# Nanobody substitutions against a YcfA-like protein

The target is a YcfA-like protein from Bacillota: MLLGKWDKLIRDILSENKNLRFDDLSKALIKMGYKEYQPKSGGSHYTYRKEKCMPITLPKQQPMNKAYIELVSNAVKQYLETEG

The starting nanobody, numbered sequentially along the chain: DVQLQASGGGSVQAGGSLRLSCVASQNLSIIKTLGWYRQVPGSQRERVALIYIDVAVYAGSVEGRFTISRDNAKNSIYLQMNNLKPEDSAVYYCRAAHGRAYWGQGTQVTVSS

Structure prediction before any mutation:
Amino acid sequence: MLLGKWDKLIRDILSENKNLRFDDLSKALIKMGYKEYQPKSGGSHYTYRKEKCMPITLPKQQPMNKAYIELVSNAVKQYLETEG
Amino acid sequence: DVQLQASGGGSVQAGGSLRLSCVASQNLSIIKTLGWYRQVPGSQRERVALIYIDVAVYAGSVEGRFTISRDNAKNSIYLQMNNLKPEDSAVYYCRAAHGRAYWGQGTQVTVSS
Repeated sequence: MLLGKWDKLIRDILSENKNLRFDDLSKALIKMGYKEYQPKSGGSHYTYRKEKCMPITLPKQQPMNKAYIELVSNAVKQYLETEG
Repeated sequence: DVQLQASGGGSVQAGGSLRLSCVASQNLSIIKTLGWYRQVPGSQRERVALIYIDVAVYAGSVEGRFTISRDNAKNSIYLQMNNLKPEDSAVYYCRAAHGRAYWGQGTQVTVSS
């Protein structure tokens, strides 16, 4: 099976890989159709919104807290079920 | 188009095991997303297990008891179900996503106390 960058990213997110960075999670959400909203002045959290999905808020931090990785992993599961 | 044939259901006592099989009409090696779902009458079909390429994820209610696997050489998807409980009773459907969703016809699992 030929694996592209997207396939590898999805596998990493589903596995809840501890080394995932903000940029990895952000790219996945955007590709899945979420719109990114910048934090308010002085804030560090980006909000991702998609119709009929709960909003996801991610801080620009490293290491990325496992709870945020889990939120994006759940979004991936929903995406694979509905897109797919 | 992908045609899926599910089998292996049956009646077992609580605590028992069953292995479900699903055979595809097409080469599974090109299909990235496979899953098992279940439905009881009057409810929506729910995800039990999903495998993306080689990464498996499970519903919380079955984690540690069920194992999804794929054998691309045999064009088959499996669900090993251990320590079965009455609440696992349902019709089980395999699913393949390849441009669109394809579903097996279902196999009944009945777990008695």

All structures and outcomes here are model predictions, and none has been checked by experiment.

## Trial 1

The binder changes from Y to F at position 52 in CDR2 and A to G at 101 in CDR3. Y52 hydrogen-bonds to target D7 and rests against I10, R11, L14 and L80, while A101 has no lasting contact.

Predicted binding is improved, and this becomes the current lead. F52 touches the same five residues without the hydrogen bond, suggesting that this largely nonpolar patch needs the ring more than the hydroxyl. G101 makes no contact but could also contribute.

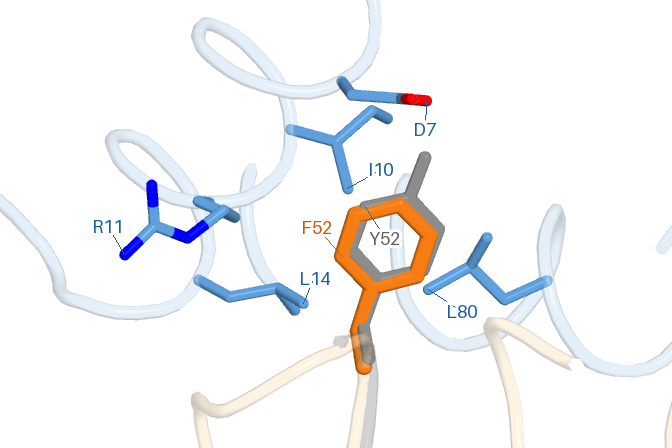
Y to F at position 52 beside target D7, I10, R11, L14 and L80, with the old side chain gray, the new one orange and target residues blue. These views use one predicted model apiece and draw its polar contacts as dashes; the discussion ignores those that don't recur across predictions.

## Trial 2

CDR1 takes I to Q at position 31 and T to A at 33, and CDR3 takes G to H at 99. Only T33 reaches the target, grazing L80 and G84.

The variant ranks about the same, so the lead stays. Binder A33 brushes L80, and Q31 and H99 find no steady partner. Binder L50 and R95 lose their contacts with target L80 and E81, at no apparent net cost.

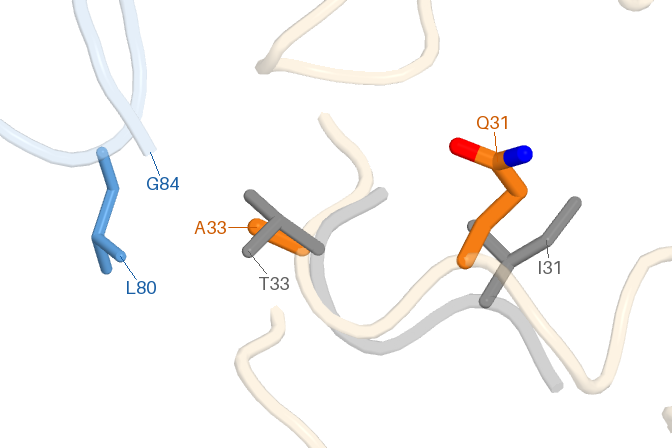
T to A at position 33 and I to Q at 31, with target L80 and G84.

## Trial 3

Three substitutions fall in CDR2: L to E at position 50, F to V at 52 and D to E at 54. L50 touches target L80, F52 covers the patch around I10, and D54 forms a salt bridge with R11.

Predicted affinity falls sharply, and no reliable complex emerges. Shrinking the ring and placing a charge beside a target leucine could both undermine nonpolar packing.

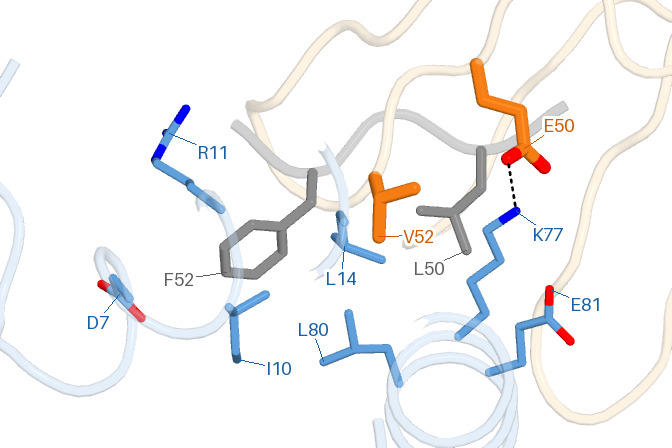
F to V at position 52 and L to E at 50, with target D7, I10, R11, L14, K77, L80 and E81.

## Trial 4

This trial combines I to Q at position 31, R to L at 95 in CDR3 and G to H at 99. Of the old residues, only R95 engages the target, lying against E81 and hydrogen-bonding to its backbone.

The design ranks better and becomes the current lead. L95 still lies against E81. Binder H99 now hydrogen-bonds to the backbone of target E83 and G84, and binder H98 to that of G84, although a few packing contacts elsewhere disappear. Trial 2 included Q31 and H99 without a gain, so leucine may help CDR3 settle against the target's C-terminal end.

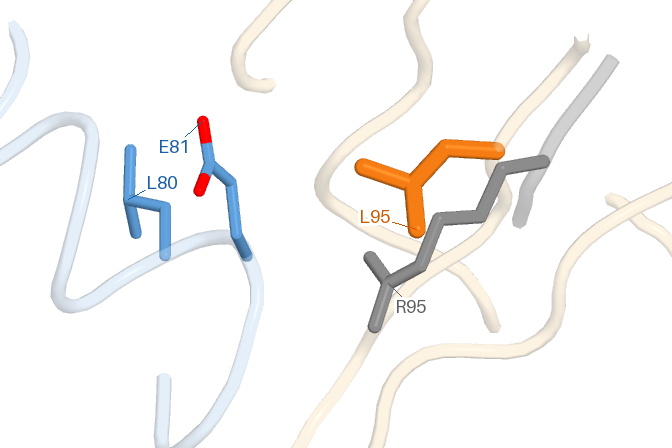
R to L at position 95, with target L80 and E81.

## Trial 5

The substitutions are I to V at position 30, F to L at 52 and L to N at 95. I30 has no stable contact, F52 fills its five-residue patch, and L95 meets target E81.

Predicted binding is greatly reduced, with no dependable pose. Leucine may not replace the ring's broad face, and asparagine offers less nonpolar surface at 95, but their effects cannot be separated.

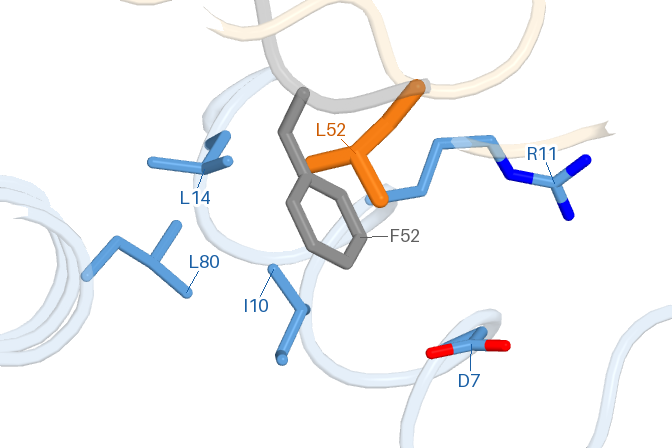
F to L at position 52, with target D7, I10, R11, L14 and L80.

## Trial 6

In CDR1, the changes are S to I at position 29 and K to E at 32. S29 has no steady partner, whereas K32 forms a salt bridge with target D7.

This variant ranks far worse. Neither new residue holds a contact, and binder Y37 and L95 lose their packing against target E81. A negative charge near D7 may be repelled, though I29 could share the blame.

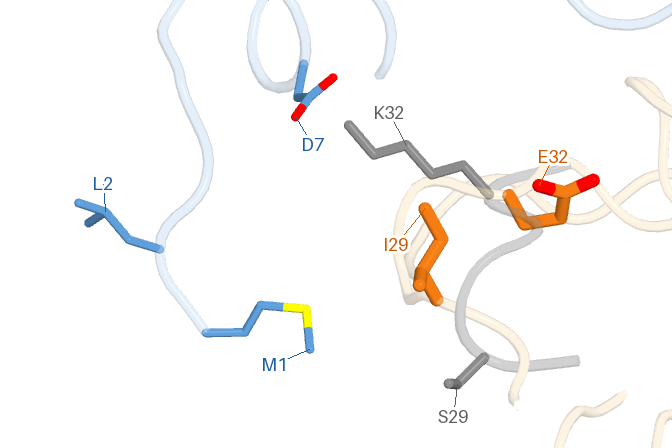
K to E at position 32 and S to I at 29, with target M1, L2 and D7.

## Trial 7

Next come D to E at position 54 and R to L at 100. D54 pairs with target R11, and R100 only skims T82.

Predicted affinity falls. E54 keeps the salt bridge and adds packing against R11, while L100 grazes target E81 and T82. These contacts do not explain the decline.

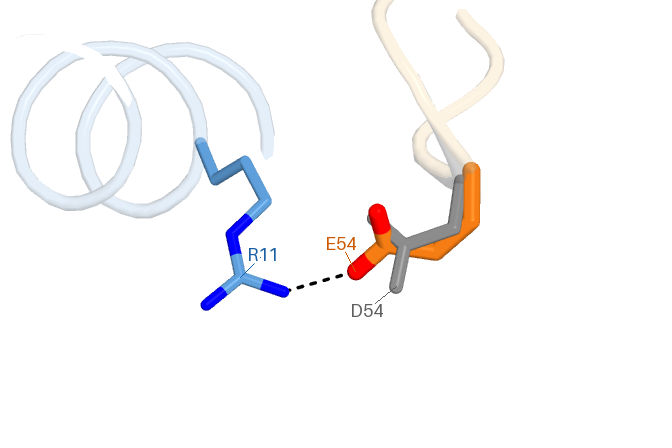
D to E at position 54, with target R11.

## Trial 8

The binder takes F to M at position 52 and R to H at 100. F52 touches target D7, I10, R11, L14 and L80, and R100 brushes T82.

The pair ranks much worse. M52 keeps L14 and L80 but trades the other three for K77 and E81, and H100 has no steady contact. A flexible methionine probably holds this patch less well than a rigid ring.

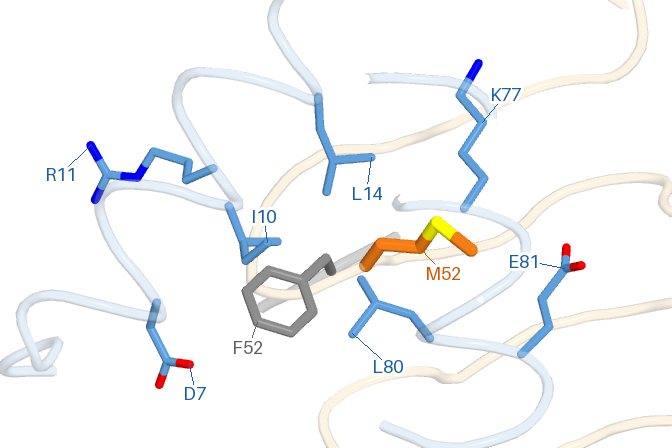
F to M at position 52, with target D7, I10, R11, L14, K77, L80 and E81.

## Trial 9

Here the substitutions are K to H at position 32 and H to G at 99. K32 pairs with target D7, and H99 bonds to the backbone of E83 and G84.

Predicted binding is essentially unchanged, and the lead is kept. H32 has no lasting contact, while G99 bonds to E83 through its own backbone. The D7 salt bridge thus looks dispensable, which suggests that its loss alone does not explain trial 6.

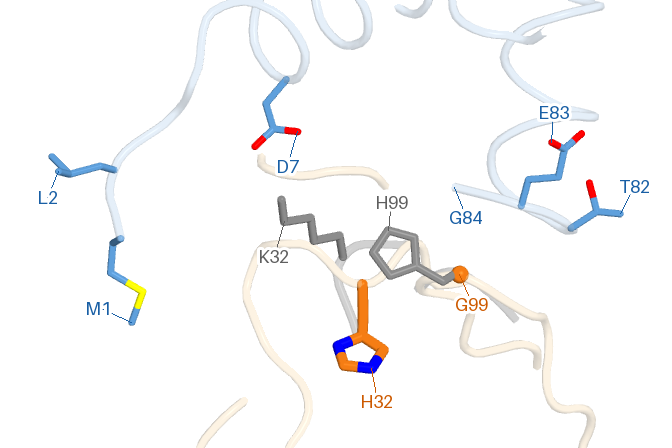
H to G at position 99 and K to H at 32, with target M1, L2, D7, T82, E83 and G84.

## Trial 10

F to Y at position 52 accompanies H to G at 99. The old residues occupy the target's I10 patch and bond to its terminal backbone, respectively.

The result ranks worse. Y52 regains the hydrogen bond to target D7 and G99 bonds to G84, but binder H98 loses its bond to G84. Read alongside trials 1 and 9, this hints that phenylalanine is preferred, perhaps because the hydroxyl's bond does not repay the cost of shedding water.

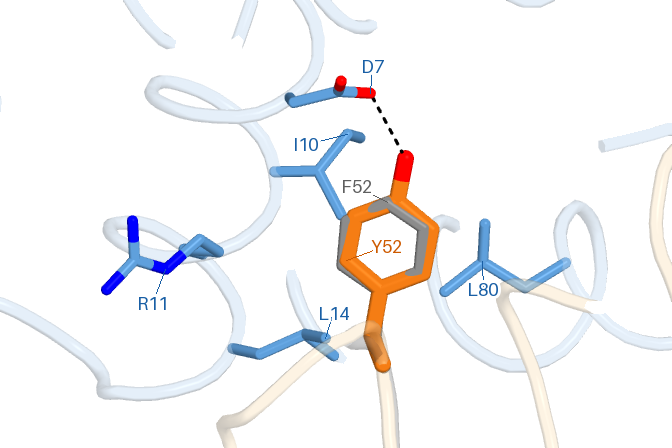
F to Y at position 52, with target D7, I10, R11, L14 and L80.

## Trial 11

CDR1 receives K to Y at position 32 and T to A at 33. K32 is salt-bridged to target D7, and T33 rests against L80.

Predicted affinity rises, making this the current lead. Y32 has no steady contact, and A33 still meets L80. Binder Q31 now hydrogen-bonds to target D7, I30 reaches L3 and L50 touches K77, while F52 loses L14 and H99 loses one bond to E83. The gain may come from the loop reseating, with neither substitution clearly responsible.

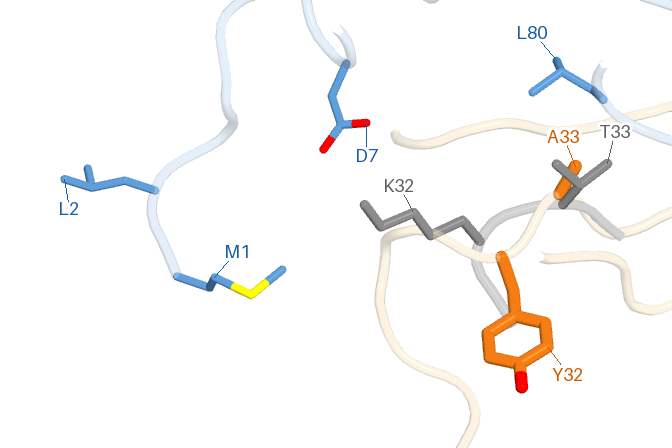
T to A at position 33 and K to Y at 32, with target M1, L2, D7 and L80.

## Trial 12

CDR2 takes L to F at position 50 and V to D at 55. L50 lies against target K77, and V55 against R11, L14 and S15.

Predicted binding is severely reduced, and the pose becomes uncertain. The ring may crowd K77, or aspartate may be poorly suited to covering L14.

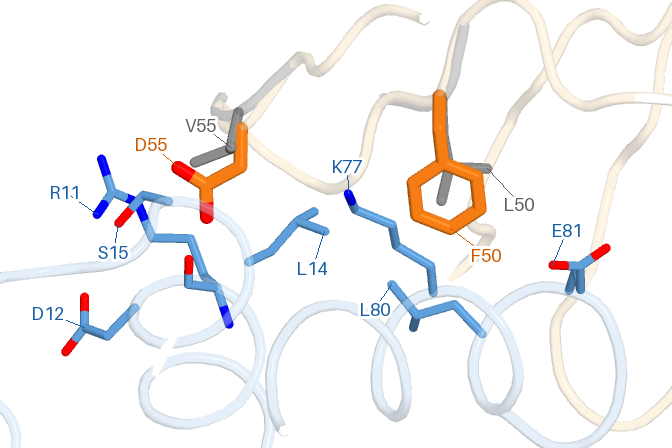
L to F at position 50 and V to D at 55, laid onto the earlier design's pose, with target R11, D12, L14, S15, K77, L80 and E81.

## Trial 13

Both substitutions are in CDR3: L to I at position 95 and H to I at 98. L95 packs against target E81, and H98 hydrogen-bonds to the G84 backbone.

The variant ranks worse. Both isoleucines only graze those partners, and binder H99 loses its backbone bond to target E83. Isoleucine branches closer to the backbone than leucine and lacks histidine's polar ring, so both fit and bonding may suffer.

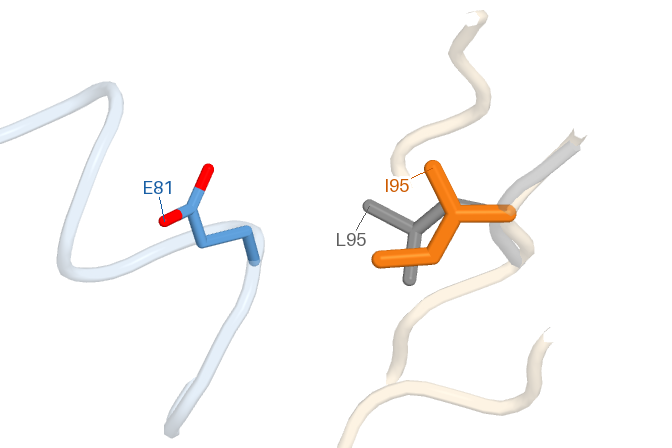
L to I at position 95, with target E81.

## Trial 14

This trial makes Q to Y at position 31 and H to Y at 98. Q31 hydrogen-bonds to target D7, and H98 to the G84 backbone.

Predicted affinity falls steeply. Neither tyrosine keeps a contact, and binder I30 and H99 lose links to target L3 and E83. The larger rings probably cannot place their polar groups where these bonds require them.

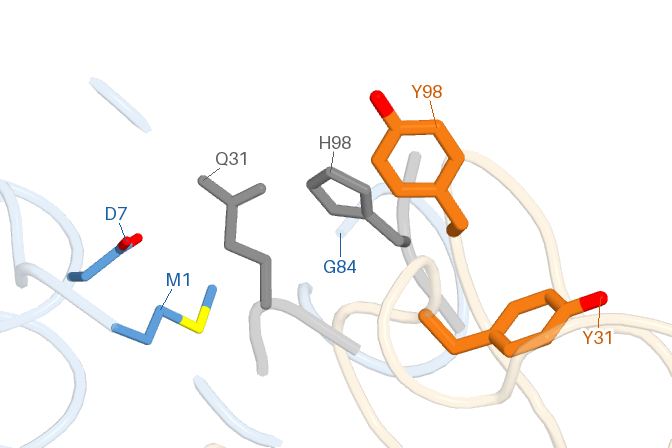
H to Y at position 98 and Q to Y at 31, with target M1, D7 and G84.

## Trial 15

The changes are A to L at position 33 and V to T at 57 in CDR2. A33 touches target L80, and V57 sits against L14 and K77.

The ranking hardly moves, and the lead stays. L33 reaches both L80 and E81, but T57 only skims its partners and binder L95 loses E81. Gains and losses may cancel.

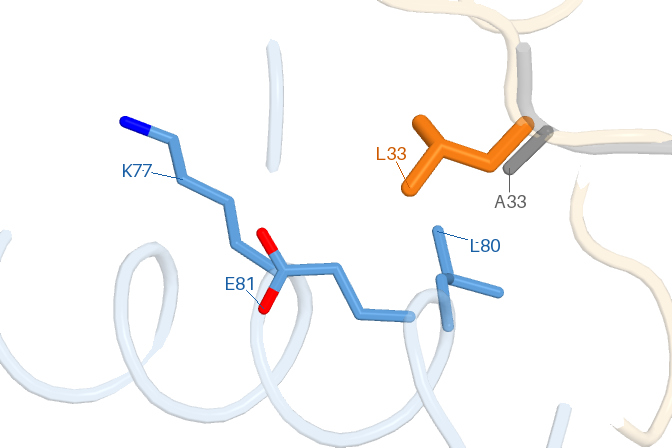
A to L at position 33, with target K77, L80 and E81.

## Trial 16

F to M at position 52 is paired with L to N at 95. F52 contacts target I10, R11 and L80, and L95 contacts E81.

The design ranks far worse and has no trustworthy pose. Both substitutions have appeared in other steep declines, consistent with a need for the ring, the leucine or both.

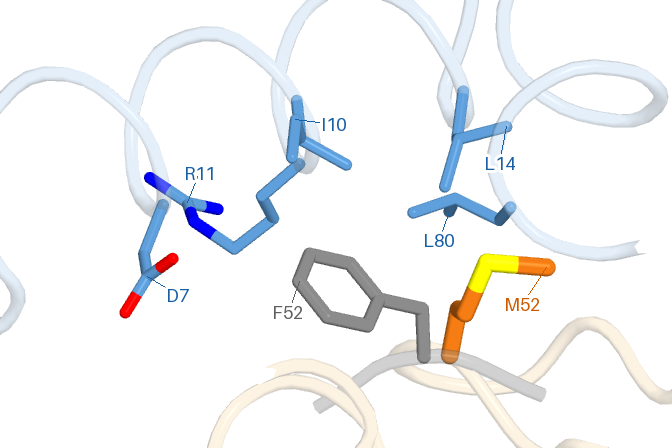
F to M at position 52, with target D7, I10, R11, L14 and L80.

## Trial 17

A to L at position 33 comes with R to H at 100. A33 meets target L80, and R100 lightly touches T82.

Predicted binding is unchanged, leaving the lead in place. L33 again gains target E81 as binder L95 loses it, so the two leucines may compete for space. H100 still brushes T82, and its apparent tolerance points to methionine as the likelier problem in trial 8.

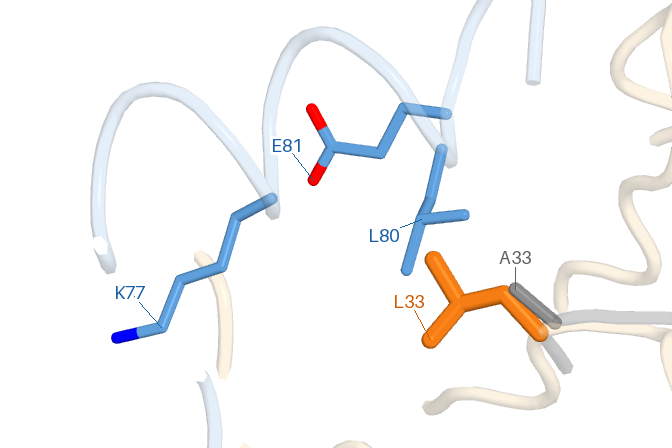
A to L at position 33, with target K77, L80 and E81.

## Trial 18

The binder takes A to V at position 33 and H to N at 99. A33 rests on target L80, and H99 makes backbone bonds with E83 and G84.

Predicted binding is strongly reduced. V33 keeps L80, but N99 only grazes its partners, and binder I30, F52 and I53 lose target L3, L80 and D7, respectively. Both positions have tolerated other residues, so the cause is unclear, though the interface appears to loosen broadly.

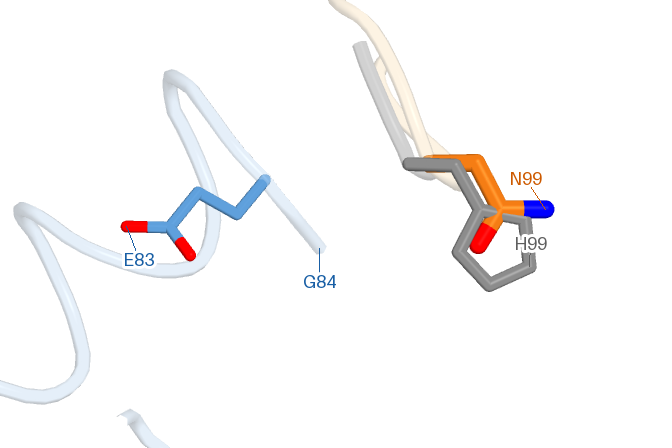
H to N at position 99, with target E83 and G84.

## Trial 19

The substitutions are I to W at position 53 in CDR2 and R to S at 100. I53 packs against target L3, D7 and R11, while R100 skims T82.

This variant ranks worse. S100 still skims T82, but W53 retains only L3, and binder I30 and Q31 lose their contacts with target L3 and D7. Tryptophan may be too bulky to sit beside CDR1.

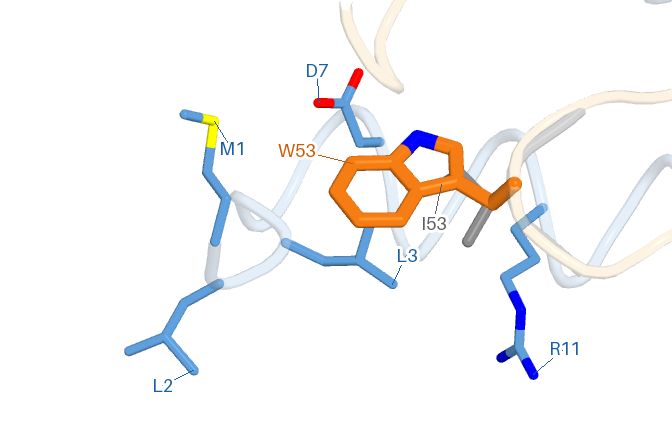
I to W at position 53, with target M1, L2, L3, D7 and R11.

## What the target asks of a binder

The best design comes from trial 11 and carries Q31, Y32, A33, F52, L95, H99 and G101. It ranks far better than the start and has a confidently predicted interface.

Its sequence is: DVQLQASGGGSVQAGGSLRLSCVASQNLSIQYALGWYRQVPGSQRERVALIFIDVAVYAGSVEGRFTISRDNAKNSIYLQMNNLKPEDSAVYYCLAAHHRGYWGQGTQVTVSS

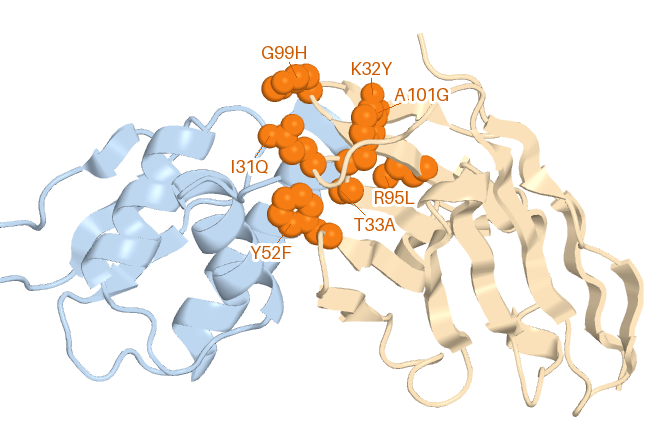
The whole final complex, with the target pale blue, the binder pale orange and side chains that differ from the start as orange spheres.

The predictions favor an aromatic ring at binder position 52, preferably phenylalanine, against the target's helical residues I10, R11 and L80. Around it, aliphatic I30, L50, I53, V55 and V57 cover target L3, L14 and K77. Position 33 accepts alanine or leucine against L80.

Target E81 is held by binder framework residues Y37 and R47, through a hydrogen bond and a salt bridge, with L95 and A97 packed alongside. At the edges, the models favor binder Q31 bonding to target D7, D54 pairing with R11, and H98 and H99 bonding to the terminal backbone.

The predictions argue against nonaromatic residues at 52, acids at 32, 50 or 55, larger rings at 31, 50, 53 or 98, and asparagine at 95 or 99. Every trial changes several residues together, so these preferences remain inferences.